The target is a terpene synthase metal-binding domain-containing protein from the Pentapetalae, a large group of flowering plants. Its sequence may represent just one domain. The binding site is a largely helical surface of aromatic and aliphatic side chains, with polar and acidic groups among them.

Target sequence: MANDDMYDTYGSLDEVELFTDAVKRWDTGAMVKLPCYMQICYLAMFNFGNDLAYYDLKIHGLNLLSNIKNEVANNVLGYFEFFLFL

The binder is a 67-residue helical miniprotein, starting from: MDPFDRYEREVTEALKQIRREHPDARRGAARLLLAGLIAMLEASGVDDPDDLEKAERIIEAIEEDIQ

Here is the predicted structure of the unmutated complex.
Amino acid sequence: MANDDMYDTYGSLDEVELFTDAVKRWDTGAMVKLPCYMQICYLAMFNFGNDLAYYDLKIHGLNLLSNIKNEVANNVLGYFEFFLFL
Amino acid sequence: MDPFDRYEREVTEALKQIRREHPDARRGAARLLLAGLIAMLEASGVDDPDDLEKAERIIEAIEEDIQ
Repeated sequence: MANDDMYDTYGSLDEVELFTDAVKRWDTGAMVKLPCYMQICYLAMFNFGNDLAYYDLKIHGLNLLSNIKNEVANNVLGYFEFFLFL
Repeated sequence: MDPFDRYEREVTEALKQIRREHPDARRGAARLLLAGLIAMLEASGVDDPDDLEKAERIIEAIEEDIQ
């Protein structure tokens, strides 16, 4: 794999993969290998996802956390790749 | 506290810190926070008009840093 792809990246593909892996684990220990700016973002998203899952569980008794983790992981990777090609 | 009010606050503080401490990551951070919001709205199936209005305000605020 050519290293040239990483010279022009803003939040490189490797970093996005690390973020996606941390999302799949869904705990604050998972973020320690992330760049600092991603740790800041991860914590905000972690709190929001837990709030939504807790709120919905109270009202509907549904476990949304698995859905949230899957959707965040899929959307983060696809959205970031989209912006890298602009 | 309402999840959307909390996220709006935390997004605002996160982007302020990133502008100050990691300015080169500003767009990447904004894109990450936006992707996360959209994914969570889709996964949770939020349909409350007040919550959707709050989500729209958060999206607009984040997009200021994507430009």

Every structure and outcome here is a computed prediction, with no experimental check. Each variant is built on the current lead, initially the starting design, and compared with it. Changes always refer to the binder.

What does I18Y/R27L/R31F do? It is predicted to weaken binding, and is dropped. Binder Ile18 lies against target Tyr37 and Ile40, whereas tyrosine keeps only Tyr37. In the binder's second helix, Leu27 reaches target Met6, and Phe31 adds target Phe80 to the Phe83 that arginine already met. These extra hydrophobic contacts bring no net benefit, though no single change can be blamed.

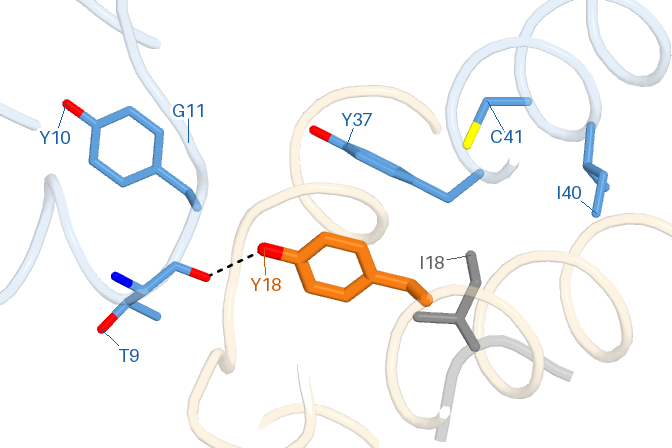
I18Y, with the old side chain gray, the new one orange and target residues, including Tyr37 and Ile40, blue. Here and below, any dashes link polar atoms that lie close in one sampled model; the text follows the consensus of the predictions, so the two can differ.

How does Y7F/I18Y/L32A fare? Predicted affinity is lower, so the lead stands. Binder Phe7 retains tyrosine's partners, target Ala44, Met45 and Phe48, while binder Tyr18 again misses target Ile40. Binder Leu32 fits among target Phe19, Met38, Cys41 and Val76, but alanine meets only Phe80, and the binder settles differently. Emptying that hydrophobic pocket is a plausible cost.

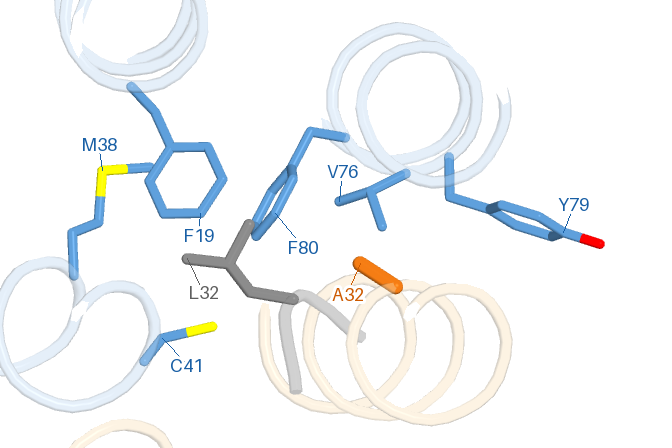
L32A near target Phe19, Met38, Cys41, Val76 and Phe80.

What follows from Q17E/R27E/E56K? Predicted binding is about the same, and the variant is set aside. Binder position 17 rests on target Ile40 as either glutamine or glutamate. Positions 27 and 56 make no lasting contact before or after, which may explain why their charges can be reversed.

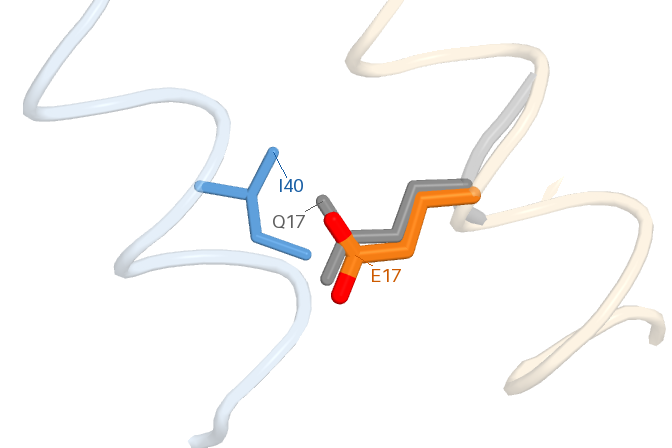
Q17E beside target Ile40.

And P3I/A39L? The modelled interaction is essentially unchanged, as is the lead. Binder Ile3 keeps proline's contacts with target Phe48, Asp51 and Leu52 and adds Tyr55. Binder Leu39 extends beyond target Glu71, Val72 and Asn75 to Val76 and Tyr79. Meanwhile the first helix loses some contacts, perhaps offsetting the gains.

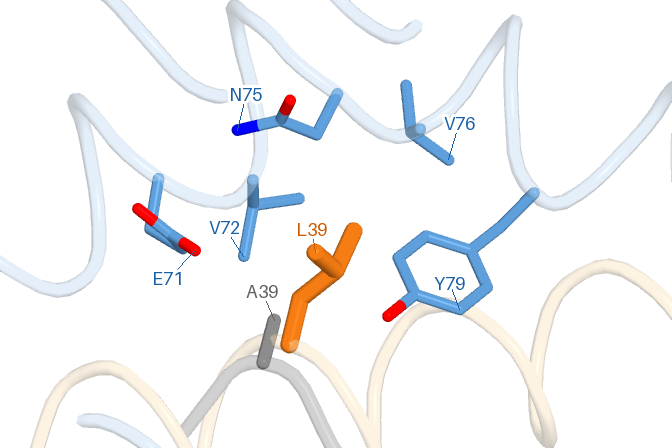
A39L with target Glu71, Val72, Asn75, Val76 and Tyr79.

What is the effect of L34I/A35V? Predicted affinity holds level, and neither change is kept. Binder position 34 stays clear of the target. Binder Val35 adds target Asn75 to alanine's partners, Val76 and Tyr79, so there seems to be room for a small branched side chain here.

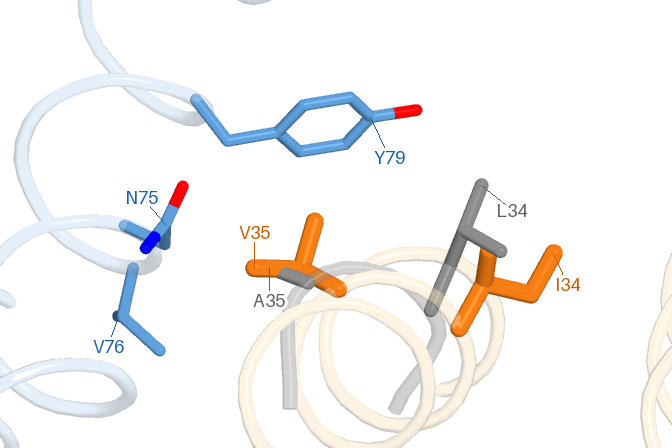
A35V and L34I, with target Asn75, Val76 and Tyr79.

Where does E10L/I18S/A39K lead? To much the same predicted binding, so it is not adopted. Binder position 10 trades a hydrogen bond to target Asn47 for hydrophobic contact with Ile40, Leu43 and Ala44. Binder Lys39 lies along target Glu71, Asn75 and Val76. Binder Ser18 gives up target Ile40, which suggests that this loss alone need not be costly.

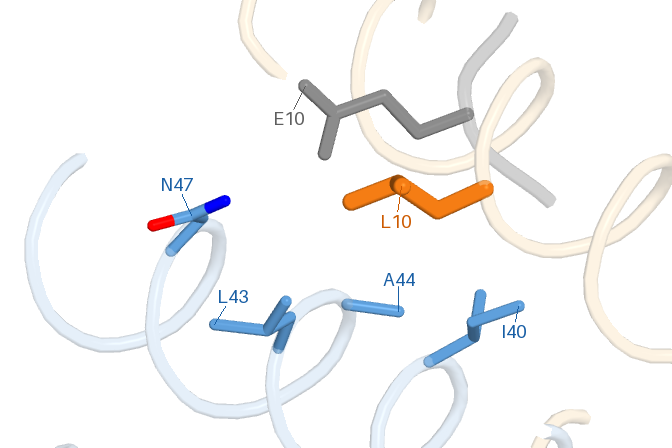
E10L among target Ile40, Leu43, Ala44 and Asn47.

What happens with R6V/D24H/L37K? It is predicted to bind far more weakly, and is discarded. Binder Arg6 forms a salt bridge with target Asp51 and a hydrogen bond with Asn47, and valine can supply neither. Binder Lys37 only grazes target Phe48, putting a charge where leucine offered a hydrophobic surface. Either could be costly. In the binder's loop, position 24 also switches from target Tyr10 to Asp8.

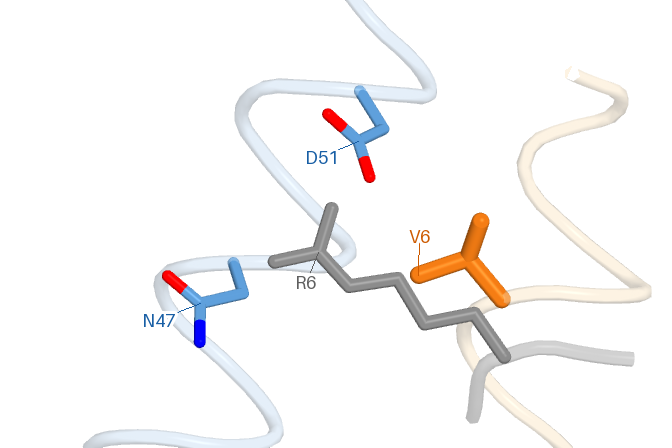
R6V opposite target Asn47 and Asp51.

How about E10K/L33V/L37P? The modelled interaction gets much weaker, leaving the lead in place. Binder Lys10 lacks the hydrogen bond to target Asn47, while binder Val33 still meets target Cys41. Binder Pro37 hardly reaches target Phe48 and, lacking a backbone NH, may distort the second helix. As with lysine, poor contact between position 37 and that ring accompanies a large drop.

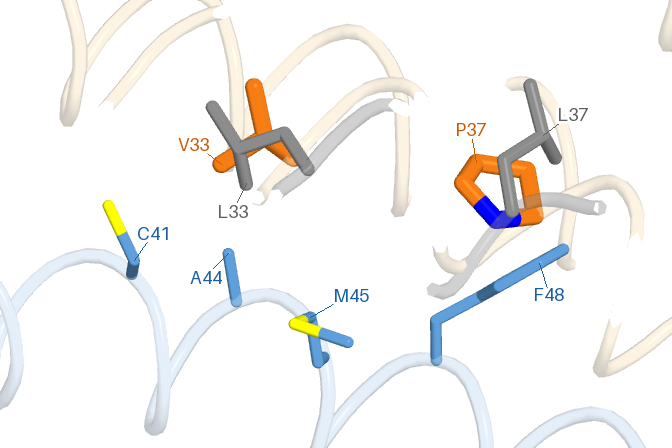
L33V and L37P facing target Cys41, Ala44, Met45 and Phe48.

What does Y7F/L37F/M40A bring? It is predicted to strengthen binding and becomes the current lead. Binder Phe7 keeps its neighbours, and binder Phe37 sets an aromatic ring against target Phe48. Binder Met40 spanned target Met45, Phe48, Gly49, Leu52 and Val72, of which alanine retains only Phe48. Yet new hydrogen bonds appear, from binder Ser44 to target Asp56 and, through the backbone, between binder Ala35 and target Asn75. Removing bulk may let the helix sit closer, although the changes are not tested separately.

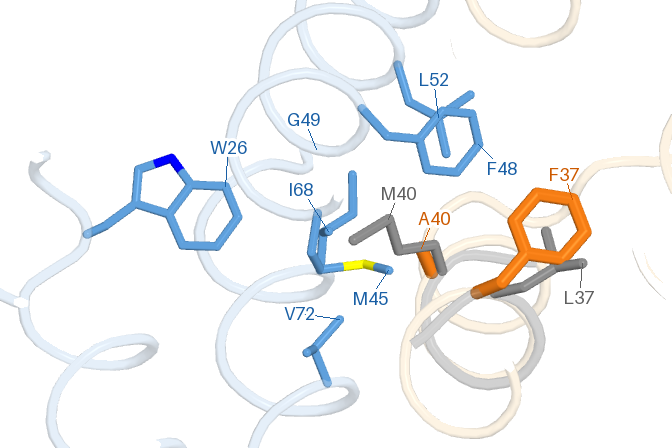
M40A and L37F near target Met45, Phe48, Leu52 and Val72.

What comes of G28T/A43G? Predicted affinity is higher, and both changes are carried forward. Binder Gly28 had no stable partner, but threonine hydrogen-bonds to target Ser12 and nestles against Tyr37 and Phe80, using both its polar and nonpolar parts. Binder Gly43 merely brushes target Asn67, Ile68 and Glu71, which alanine touched firmly. The new threonine contacts are the more visible explanation, but extra clearance could also help.

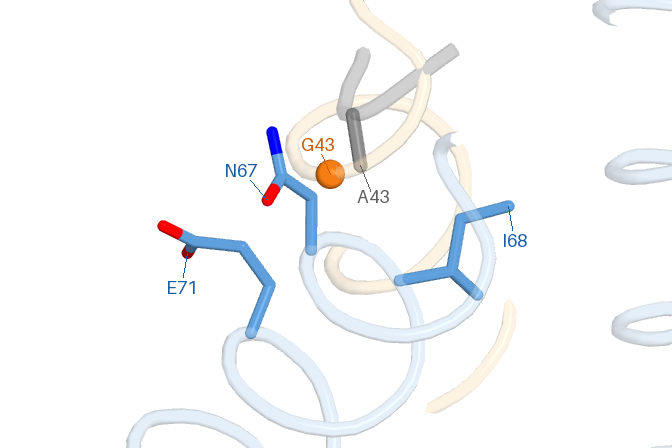
A43G beside target Asn67, Ile68 and Glu71.

How does E10D/A40L/D51G compare? By the model it is much less likely to bind, and it is dropped. The shorter binder Asp10 loses the hydrogen bond to target Asn47. In the third helix, binder Gly51 forfeits a hydrogen bond and side-chain contact with target Tyr55. Binder Leu40 touches target Met45 and Val72 as well as Phe48, but contacts disappear elsewhere, so it may be propping the surfaces apart.

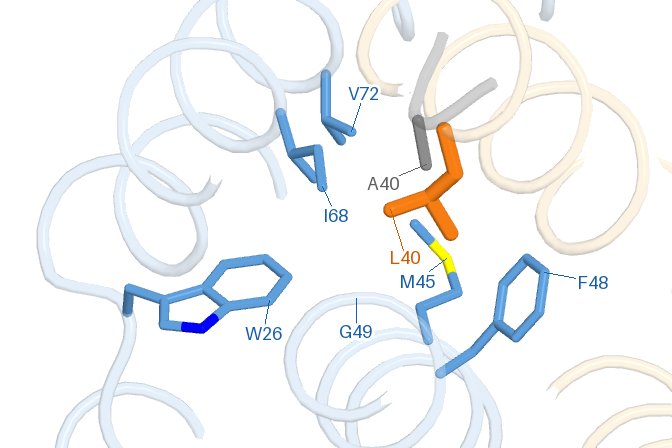
A40L with target Met45, Phe48 and Val72.

What about D2S/A29G/G36A? It is predicted to bind more tightly and takes over as lead. Binder position 2 remains off the interface, and binder Gly29 loosens its contact with target Tyr37. Binder Ala36 places a methyl group against target Phe19 and Met45, where glycine made only glancing contacts. Filling this small gap, with a residue that also favors helices, may account for the gain. It comes despite lost hydrogen bonds from binder Glu10 and Thr28.

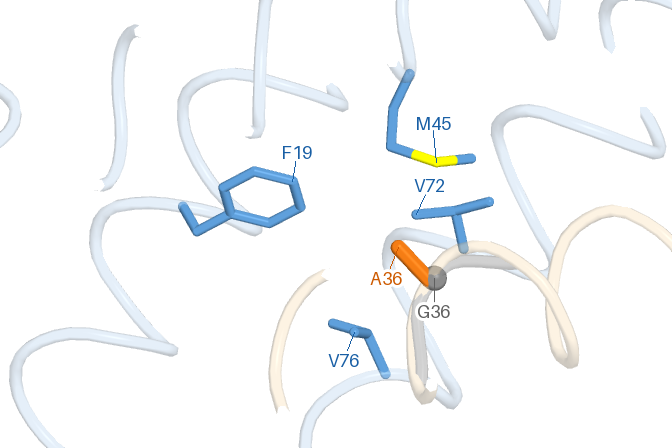
G36A among target Phe19, Met45, Val72 and Val76.

What results from Q17L/I18Y? Predicted affinity is far lower, so neither change stays. Binder Leu17 touches target Ile40 as glutamine did. Binder Tyr18 now keeps both target Tyr37 and Ile40 and even hydrogen-bonds to the Tyr37 backbone. Contacts between binder Leu33 and target Met45, and binder Asp51 and target Tyr55, vanish. The local contacts do not explain the drop, though tyrosine's bulk may disturb the wider fit.

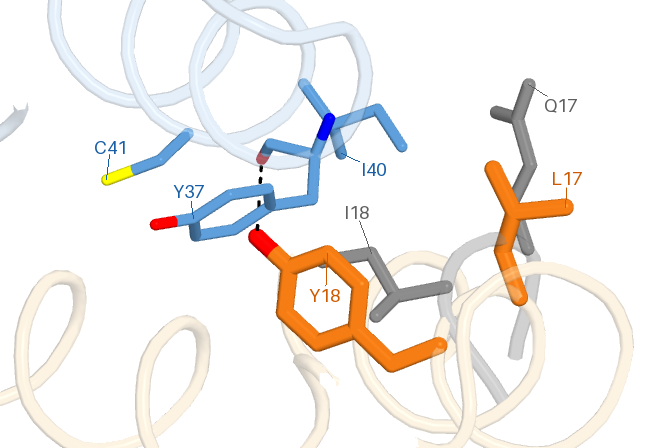
I18Y and Q17L beside target Tyr37, Ile40 and Cys41.

How does A14S/A39V/E42D perform? It is predicted to weaken binding greatly, and is set aside. Binder position 14 only skims the target either way. Binder Val39 adds target Glu71 and Asn75 to alanine's Val72 and Tyr79. Binder Glu42 lay against target Glu71, whereas aspartate leaves just a negative charge near that acid. Repulsion may contribute, as may valine's branching close to the backbone.

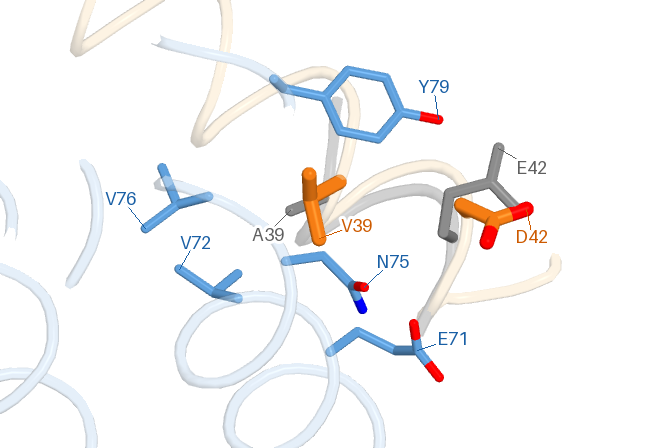
A39V and E42D near target Glu71, Val72, Asn75 and Tyr79.

What does F4Y/A39I/E42A do? The modelled interaction gets far weaker, and the lead is retained. Binder Tyr4 preserves contact with target Phe48 and Leu52, while binder Ala42 loses target Glu71. Binder Ile39 gains target Glu71, Asn75 and Val76 but loses Tyr79, and binder Ala35 parts from target Val76 and Phe80. Leucine and lysine were tolerated at 39 in the starting design, so branching or the altered surroundings may matter more than size. Losing binder Glu42 is another explanation shared with the previous variant.

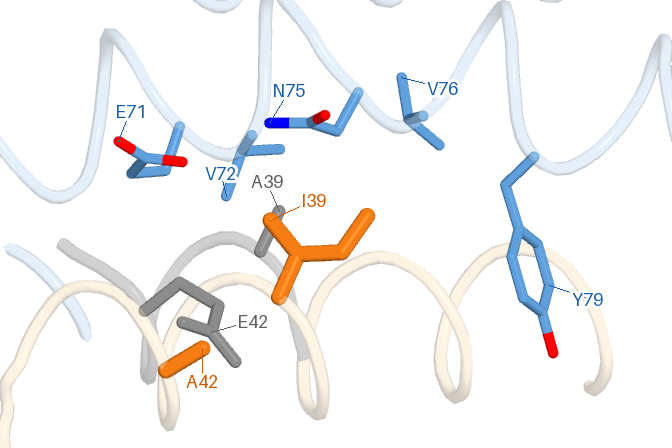
A39I and E42A with target Glu71, Val72, Asn75, Val76 and Tyr79.

What is the outcome of I18R/A35T/A40V? It is predicted to bind much more weakly, and is not kept. Binder Arg18 retains target Tyr37 but not Ile40. Binder Thr35 meets only target Asn75, abandoning alanine's hydrophobic neighbours Val76, Tyr79, Phe80 and Phe83. Binder Val40 presses on target Met45, Phe48, Ile68 and Val72, and the binder moves on the surface. Since valine was tolerated at 35 earlier, threonine's polarity or crowding at 40 may be responsible.

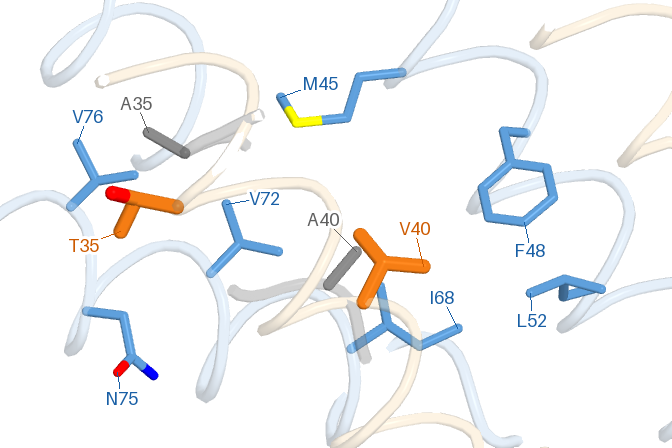
A40V and A35T near target Met45, Phe48, Ile68, Val72, Asn75 and Val76.

The best design therefore carries D2S/Y7F/G28T/A29G/G36A/L37F/M40A/A43G. Its interface is modelled with confidence, and its predicted affinity is far higher than that of the starting design.

Final sequence: MSPFDRFEREVTEALKQIRREHPDARRTGARLLLAAFIAALEGSGVDDPDDLEKAERIIEAIEEDIQ

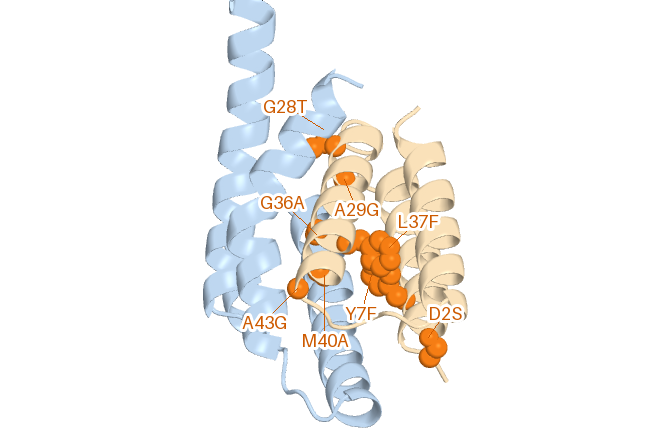
The final complex, with the target pale blue, the binder pale orange and side chains that differ from the start as orange spheres.

For this target, the predictions favor a close hydrophobic fit, though changes made in groups leave individual roles uncertain. Binder Pro3, Phe4, Phe7 and Phe37 surround target Phe48, and binder Leu32 fills the pocket by target Phe19, Met38 and Cys41. Binder Ile18 and Thr28 meet target Tyr37, while binder Arg31, Ala35 and Ile38 cover the aromatic patch around target Phe83. The second helix does best with alanine at 35, 36, 39 and 40 and glycine at 43. At the edges, the favored design pairs binder Arg6 with target Asp51, binder Asp51 with target Tyr55, and the binder Gly45 backbone with target Asp56 and His60.

The predictions argue against tyrosine or arginine at binder position 18, alanine at 32, lysine or proline at 37, and enlarging 40. They also caution against valine or isoleucine at 39 combined with a shorter residue at 42. A side chain that touches more of this target does not necessarily improve predicted binding.